# Tuning a minibinder against SdhE

The target is the FAD assembly factor SdhE from Gammaproteobacteria.

Target sequence: MLPGGDGILSELSRLRWRCRRGMRELDVILLNYLETVYPTADADDRAAFRRCLELPDPEILALLTGRGTSPDEAVERVVATIRTAFHPATS

Starting binder: SNLSERQLRLADRLAEKAARRVRKEVGGISEAQFRNIRSGFRAFAIRVFRDGVKDYKRAMERMYRLILALLN

Folding the sequences together gives this model.
Amino acid sequence: MLPGGDGILSELSRLRWRCRRGMRELDVILLNYLETVYPTADADDRAAFRRCLELPDPEILALLTGRGTSPDEAVERVVATIRTAFHPATS
Amino acid sequence: SNLSERQLRLADRLAEKAARRVRKEVGGISEAQFRNIRSGFRAFAIRVFRDGVKDYKRAMERMYRLILALLN
Repeated sequence: MLPGGDGILSELSRLRWRCRRGMRELDVILLNYLETVYPTADADDRAAFRRCLELPDPEILALLTGRGTSPDEAVERVVATIRTAFHPATS
Repeated sequence: SNLSERQLRLADRLAEKAARRVRKEVGGISEAQFRNIRSGFRAFAIRVFRDGVKDYKRAMERMYRLILALLN
């Protein structure tokens, strides 16, 4: 068992389940970040995304639509990334 | 969780239409961004069909408005 490599794949599987929250629009948005950004994000951003998943859906939506802010700079950075893209790698 | 060929083709058409609406409204959307946006709308449409939502056009409109809000 290889700690580093297997860890990210197992983590992604667990997080996919946590992204399925019952609001279809939000699920799609969160899963897009998880699949396209999270695997290569730095540790601070990955941890911030996980903290976002712990918030109630109304709070996540407020952050994503600009109606709310977080004092957590890393959460704000993750939210900005989600807002700007459905931004996959720019290749 | 299996959709019919007709539902999959409809999901493709809905995704293309919604992604084009986003590109027209926002402007400056790269080809890579457009494909990702279209993929997101398609995934959403598939979930809407799998859940048996009858008013799928209203669901697509809600998703479109949310995507626009995210891109502002």

All structures here are computed, so every effect on binding is a prediction rather than a measurement.

## Where helices 2 and 3 meet the target

The first variant makes three binder substitutions: R47->P, M63->Q and L71->P. On helix 2, R47 forms a salt bridge with target D27. On helix 3, M63 rests against target E25 and V28, while L71 grazes target R83 and T84. Predicted affinity falls sharply, and no reliable binding pose emerges. Prolines interrupt backbone hydrogen bonding and may distort both helices, although M63->Q could also contribute.

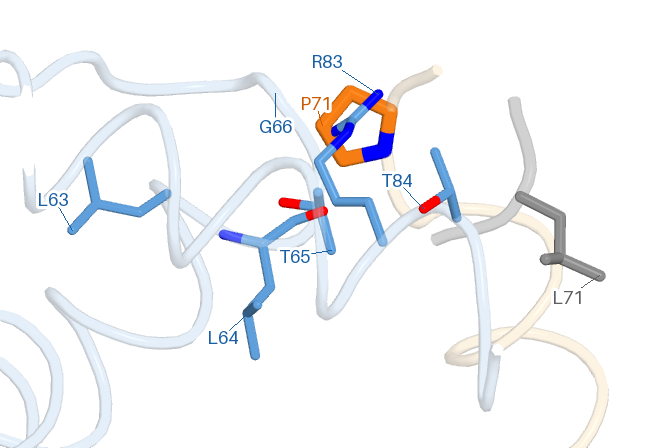
L71->P overlaid on the parent's pose, with the old side chain gray, the new one orange and target residues, including R83 and T84, blue. Throughout, dashed lines are the polar contacts of just the one model drawn; the text goes by what most predictions agree on, which may be fewer bonds.

Next come F44->L and A69->E. Binder F44 lies against target R24, E25 and V28, and binder A69 against target T65. Predicted affinity decreases steeply, leaving the binder's placement uncertain. Without a dependable structure, the contacts cannot tell us which substitution matters.

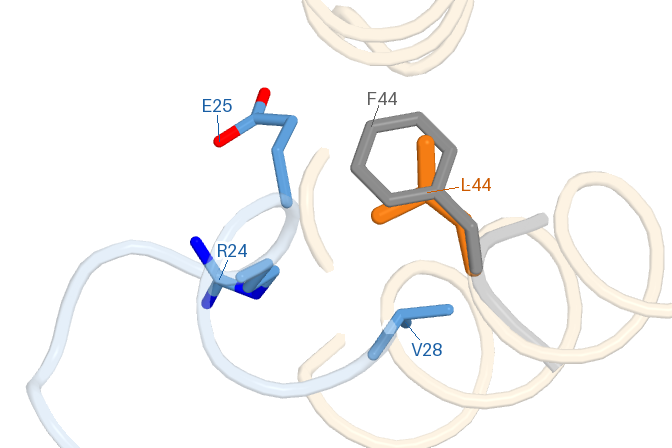
F44->L beside target R24, E25 and V28.

F44->K changes the same ring, this time alongside L70->D, which replaces a leucine touching target I29, L64 and R83. The result is a large fall in predicted affinity, with no convincing pose. Both substitutions put charges against partly nonpolar surfaces, where shedding water is probably costly.

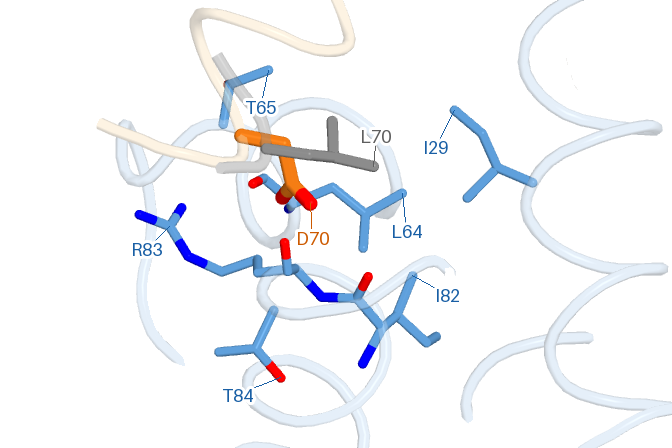
L70->D overlaid on the parent's pose, near target I29, L64 and R83.

## The middle of helix 2

G40->F and R47->Y replace a glycine that only brushes target V28 and F86, and an arginine that pairs with target D27 but sits near the positive target R20. Predicted affinity rises sharply, and this variant becomes the parent.

F40 now fits against target V28, I29, N32 and F86. Y47 hydrogen-bonds to target R20 and D27 and also contacts target R24, V28 and L31. Although binder I67 and L70 lose touch with target I29, filling an empty space and removing a charge repulsion plausibly outweigh that. The two substitutions' shares cannot be separated.

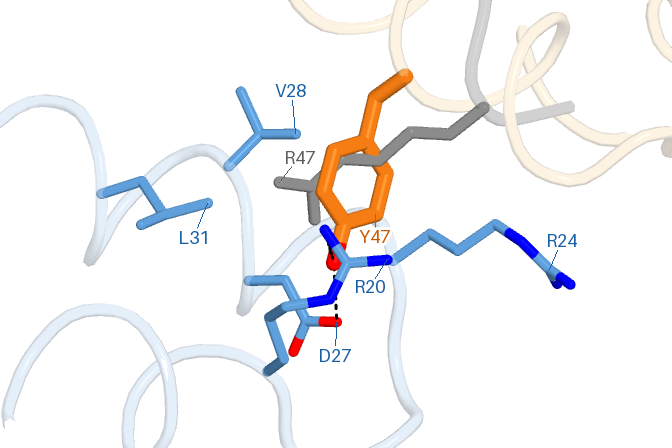
R47->Y among target R20, R24, D27, V28 and L31.

Y47->L swaps out that tyrosine, while R62->F replaces a helix 3 arginine that forms a salt bridge with target E25. Predicted affinity decreases. L47 reaches only target R24 and V28, and F62 leans on target M23 and E25. These nonpolar contacts apparently do not repay the lost hydrogen bonds and charge pairing.

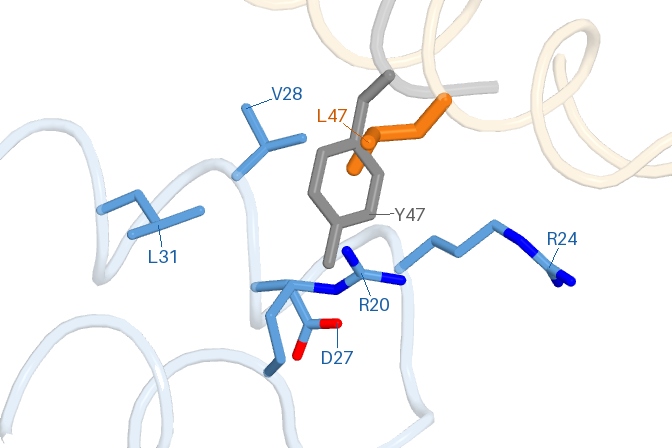
Y47->L with target R20, R24, D27, V28 and L31.

Another variant combines F40->I, at the ring bridging target V28 and F86, with V53->Q, at a loop residue touching target R24. Predicted affinity is essentially unchanged, and the parent stays. I40 retains target N32 and F86 but loses V28 and I29, while Q53 still meets target R24. A bulky aliphatic side chain may therefore be enough at position 40.

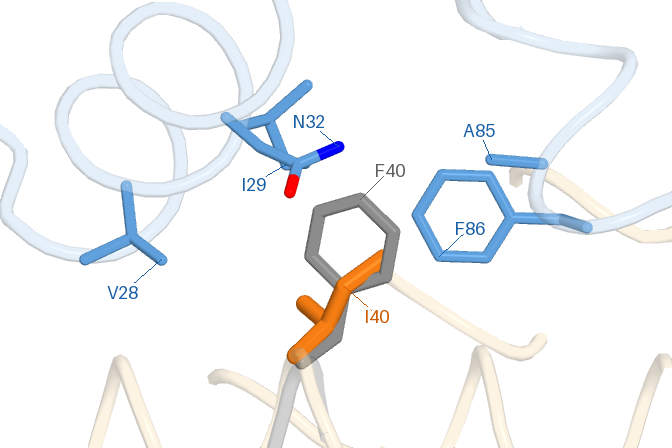
F40->I near target V28, I29, N32 and F86.

F40->P changes that ring again, together with L70->F at the leucine now contacting target L64 and F86. Predicted affinity falls steeply, and the complex has no trustworthy arrangement. Proline may bend helix 2, and phenylalanine may crowd the leucine's site.

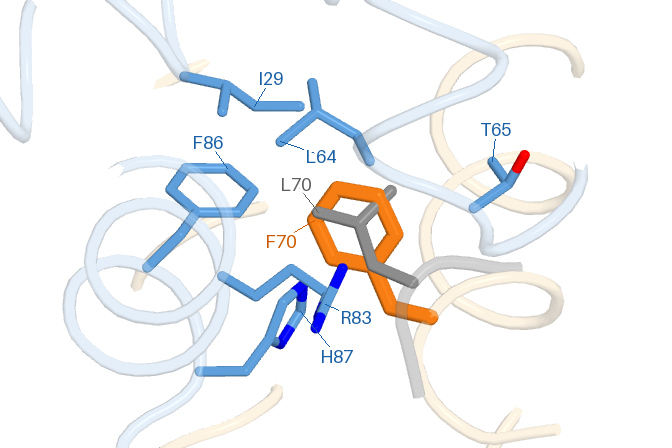
L70->F near target I29, L64 and F86.

## Around the rim

D51->Y and A69->P alter an aspartate that forms salt bridges with target R20 and R24, and an alanine that skims target T65. There is a large decrease in predicted affinity. The binder adopts a different pose, with Y51 hydrogen-bonding to target E35 and the backbone of target L31 and N32, and P69 making no lasting contact. Lost charge pairing, a disturbed helix 3 or both could be responsible.

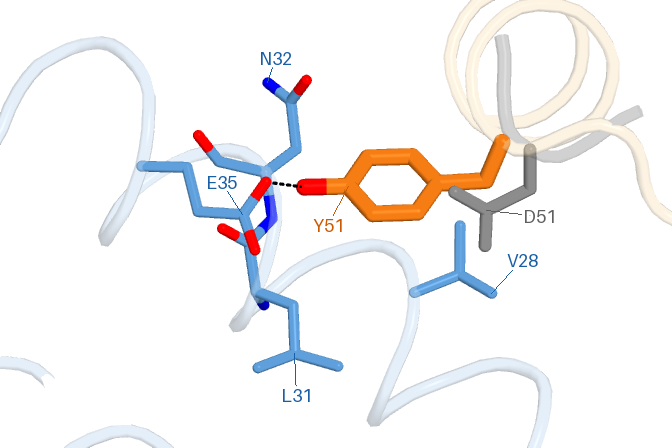
D51->Y with the parent overlaid on the new pose, near target L31, N32 and E35.

G28->A affects a binder loop glycine that grazes target P88 and A89, and A43->I a helix 2 alanine with no consistent target contact. Predicted affinity falls markedly. A28 has no stable partner, and I43 only brushes target V28, so the contacts explain little. Strain within the binder is one possibility.

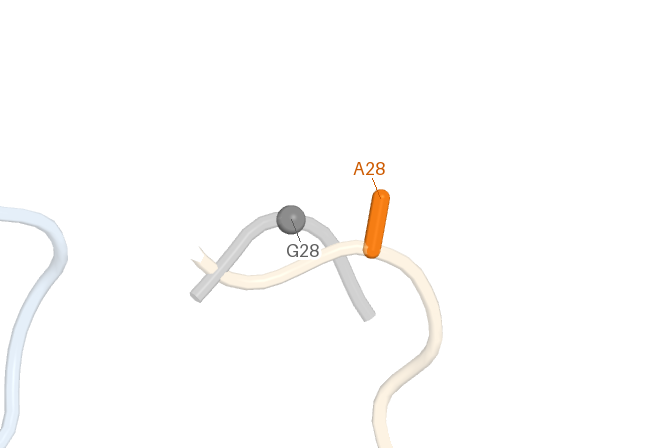
G28->A in a binder loop, with no target residue close enough to draw.

Q33->S comes with R62->Y. On helix 2, Q33 hydrogen-bonds to the backbone of target H87 and touches target P88, while R62 pairs with target E25. Predicted affinity decreases greatly. S33 hardly reaches the target loop, and Y62 lies against target M23 and E25 without a salt bridge. Losing polar links at two separate sites is the likely cost.

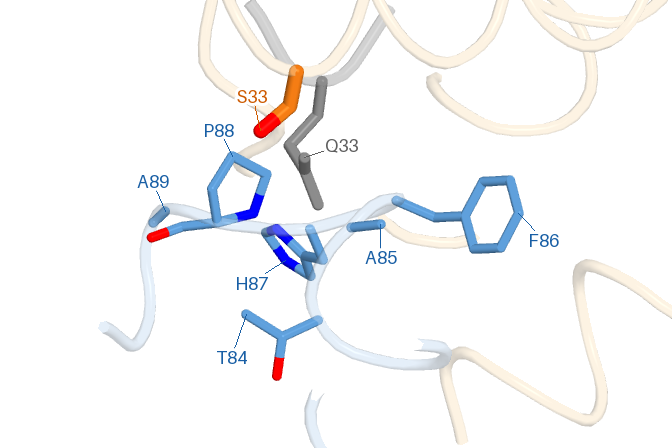
Q33->S beside target H87, P88 and A89.

V48->N and N72->Q change residues in only glancing contact with target R24 and R83, respectively. Predicted affinity increases, and both substitutions pass into the new parent. The replacements touch the same partners just as lightly, so the contacts do not explain the gain.

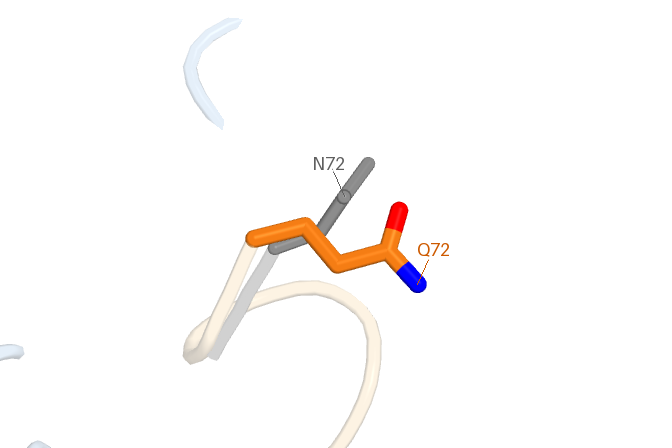
N72->Q at the binder's end, with no target residue close enough to draw.

## The end of helix 3

L70->D and L71->H replace neighboring leucines. In this parent, L70 sits against target L64 and F86, and L71 against target F86 and H87. Predicted affinity falls far below the parent's, with no credible pose. Both variants carrying D70 fare this way, suggesting that this nonpolar patch disfavors a carboxylate, though neither tests it alone.

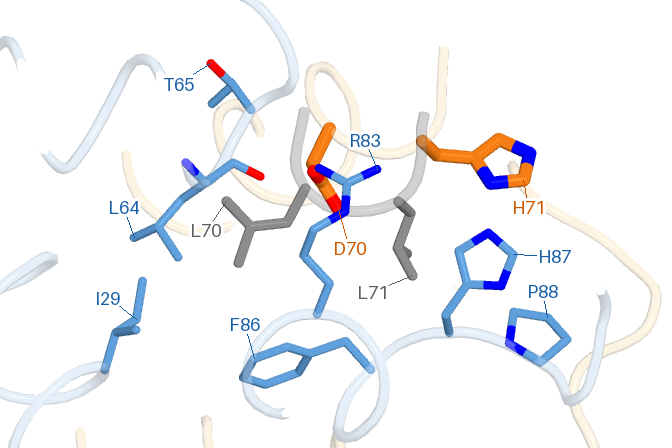
L70->D and L71->H overlaid on the parent's pose, near target L64, F86 and H87.

L71->F enlarges the second of those leucines, while D51->L replaces the aspartate paired with target R24. Predicted affinity decreases sharply. F71 adds a contact with target P88 and binder N48 gains a hydrogen bond to target R24, but L51 cannot form the salt bridge, and binder Y47 loses target R20. Weaker pairing around these arginines may outweigh the additions.

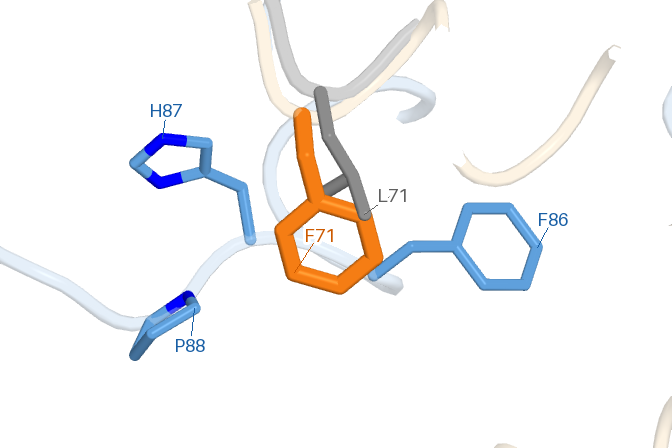
L71->F against target F86, H87 and P88.

## Across the two-helix face

F40->A and A69->Y change the ring contacting target V28, I29, N32 and F86, and the alanine resting on target T65. A large fall in predicted affinity follows. Y69 keeps target T65 and hydrogen-bonds to target R67, but A40 retains only target F86. The gap at position 40 probably dominates, consistent with the bulkier isoleucine being tolerated.

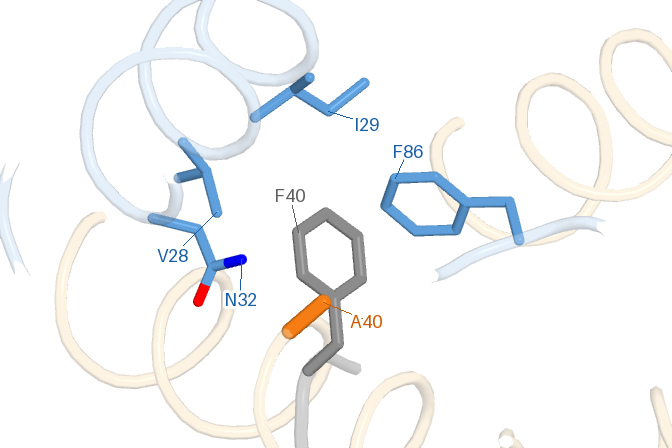
F40->A among target V28, I29, N32 and F86.

The next variant combines F44->L, V53->S and A69->D. F44 contacts target R24, E25 and V28, V53 touches target R24, and A69 meets target T65. Predicted affinity rises, making this the parent.

D69 forms a salt bridge with target R67, L44 keeps target R24 and V28, and S53 makes only light contact. Binder N48 also gains a hydrogen bond to target R24, and binder M63 reaches target I29. The new charge pair is a plausible contributor. F44->L appeared earlier with A69->E and the opposite outcome, so its context seems to matter, perhaps including the length of the acid at 69.

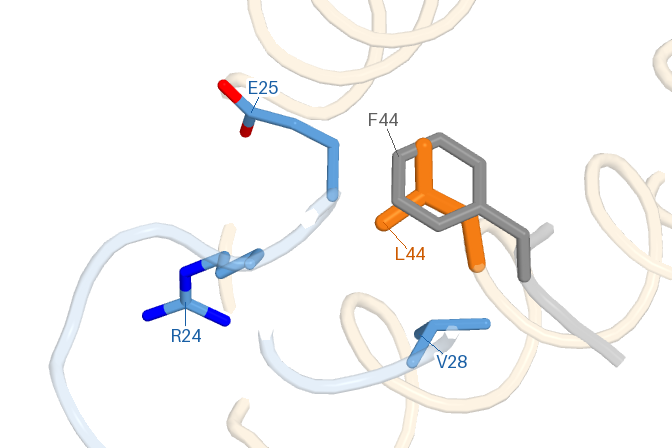
F44->L facing target R24, E25 and V28.

N36->F and R62->N replace an asparagine that hydrogen-bonds to the backbone of target A85, and the arginine paired with target E25. Predicted affinity falls. F36 settles against target A85 and F86, while N62 hydrogen-bonds to target E25. That neutral bond may be a weak replacement for the salt bridge, and the ring cannot supply the lost bond to the backbone.

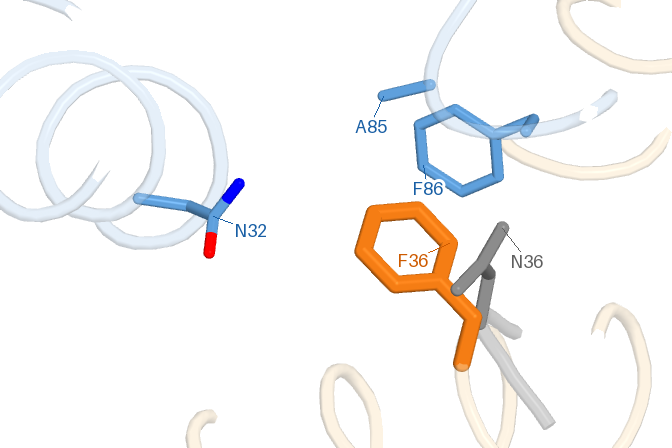
N36->F near target N32, A85 and F86.

I37->L, L44->D and S53->Y come together. I37 touches target F86, L44 lies on target R24 and V28, and S53 grazes target R24. Predicted affinity decreases steeply, and no pose is well supported. As with lysine earlier, a charge at 44 probably sits poorly against target V28, though the other substitutions may contribute.

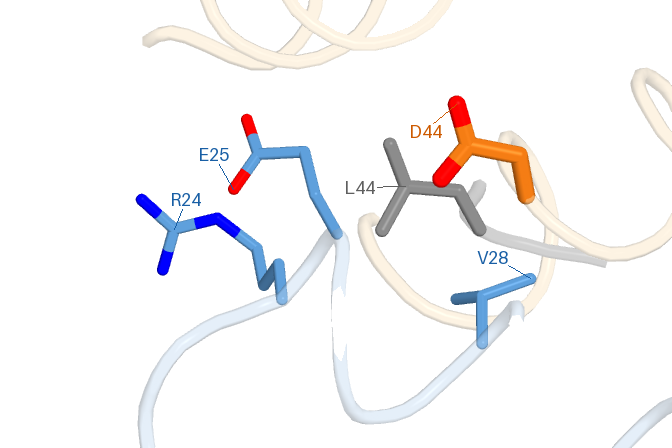
L44->D beside target R24, E25 and V28.

## What SdhE wants from a binder

The best design carries G40->F, F44->L, R47->Y, V48->N, V53->S, A69->D and N72->Q. Its predicted affinity is far above that of the starting binder, and its interface is modeled with confidence.

Final binder: SNLSERQLRLADRLAEKAARRVRKEVGGISEAQFRNIRSFFRALAIYNFRDGSKDYKRAMERMYRLILDLLQ

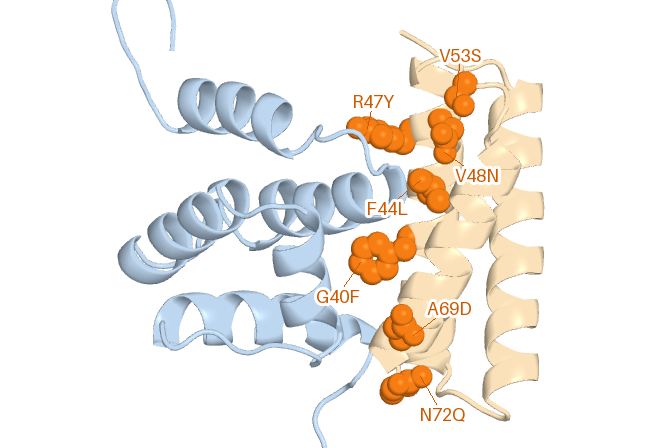
The final complex, with the target pale blue, the binder pale orange and side chains that differ from the start as orange spheres.

Because every variant changes several residues, the preferences of single positions are inferences. The predictions favor a nonpolar center over target V28, I29, L64 and F86. On the binder, that means a bulky phenylalanine or isoleucine at 40, leucine or phenylalanine at 44 depending on context, and leucines at 70 and 71, supported by I37, M63, L66 and I67.

Around that center, they favor matched polar partners: binder Y47 at target R20 and D27, binder D51 at target R24, binder R62 at target E25, and binder D69 at target R67. Binder Q33 and N36 supply amides that reach the target's backbone.

The predictions argue against prolines in the helices, charges at binder positions 44 and 70, a small residue at 40, and giving up the rim's salt bridges or hydrogen bonds for extra nonpolar contact.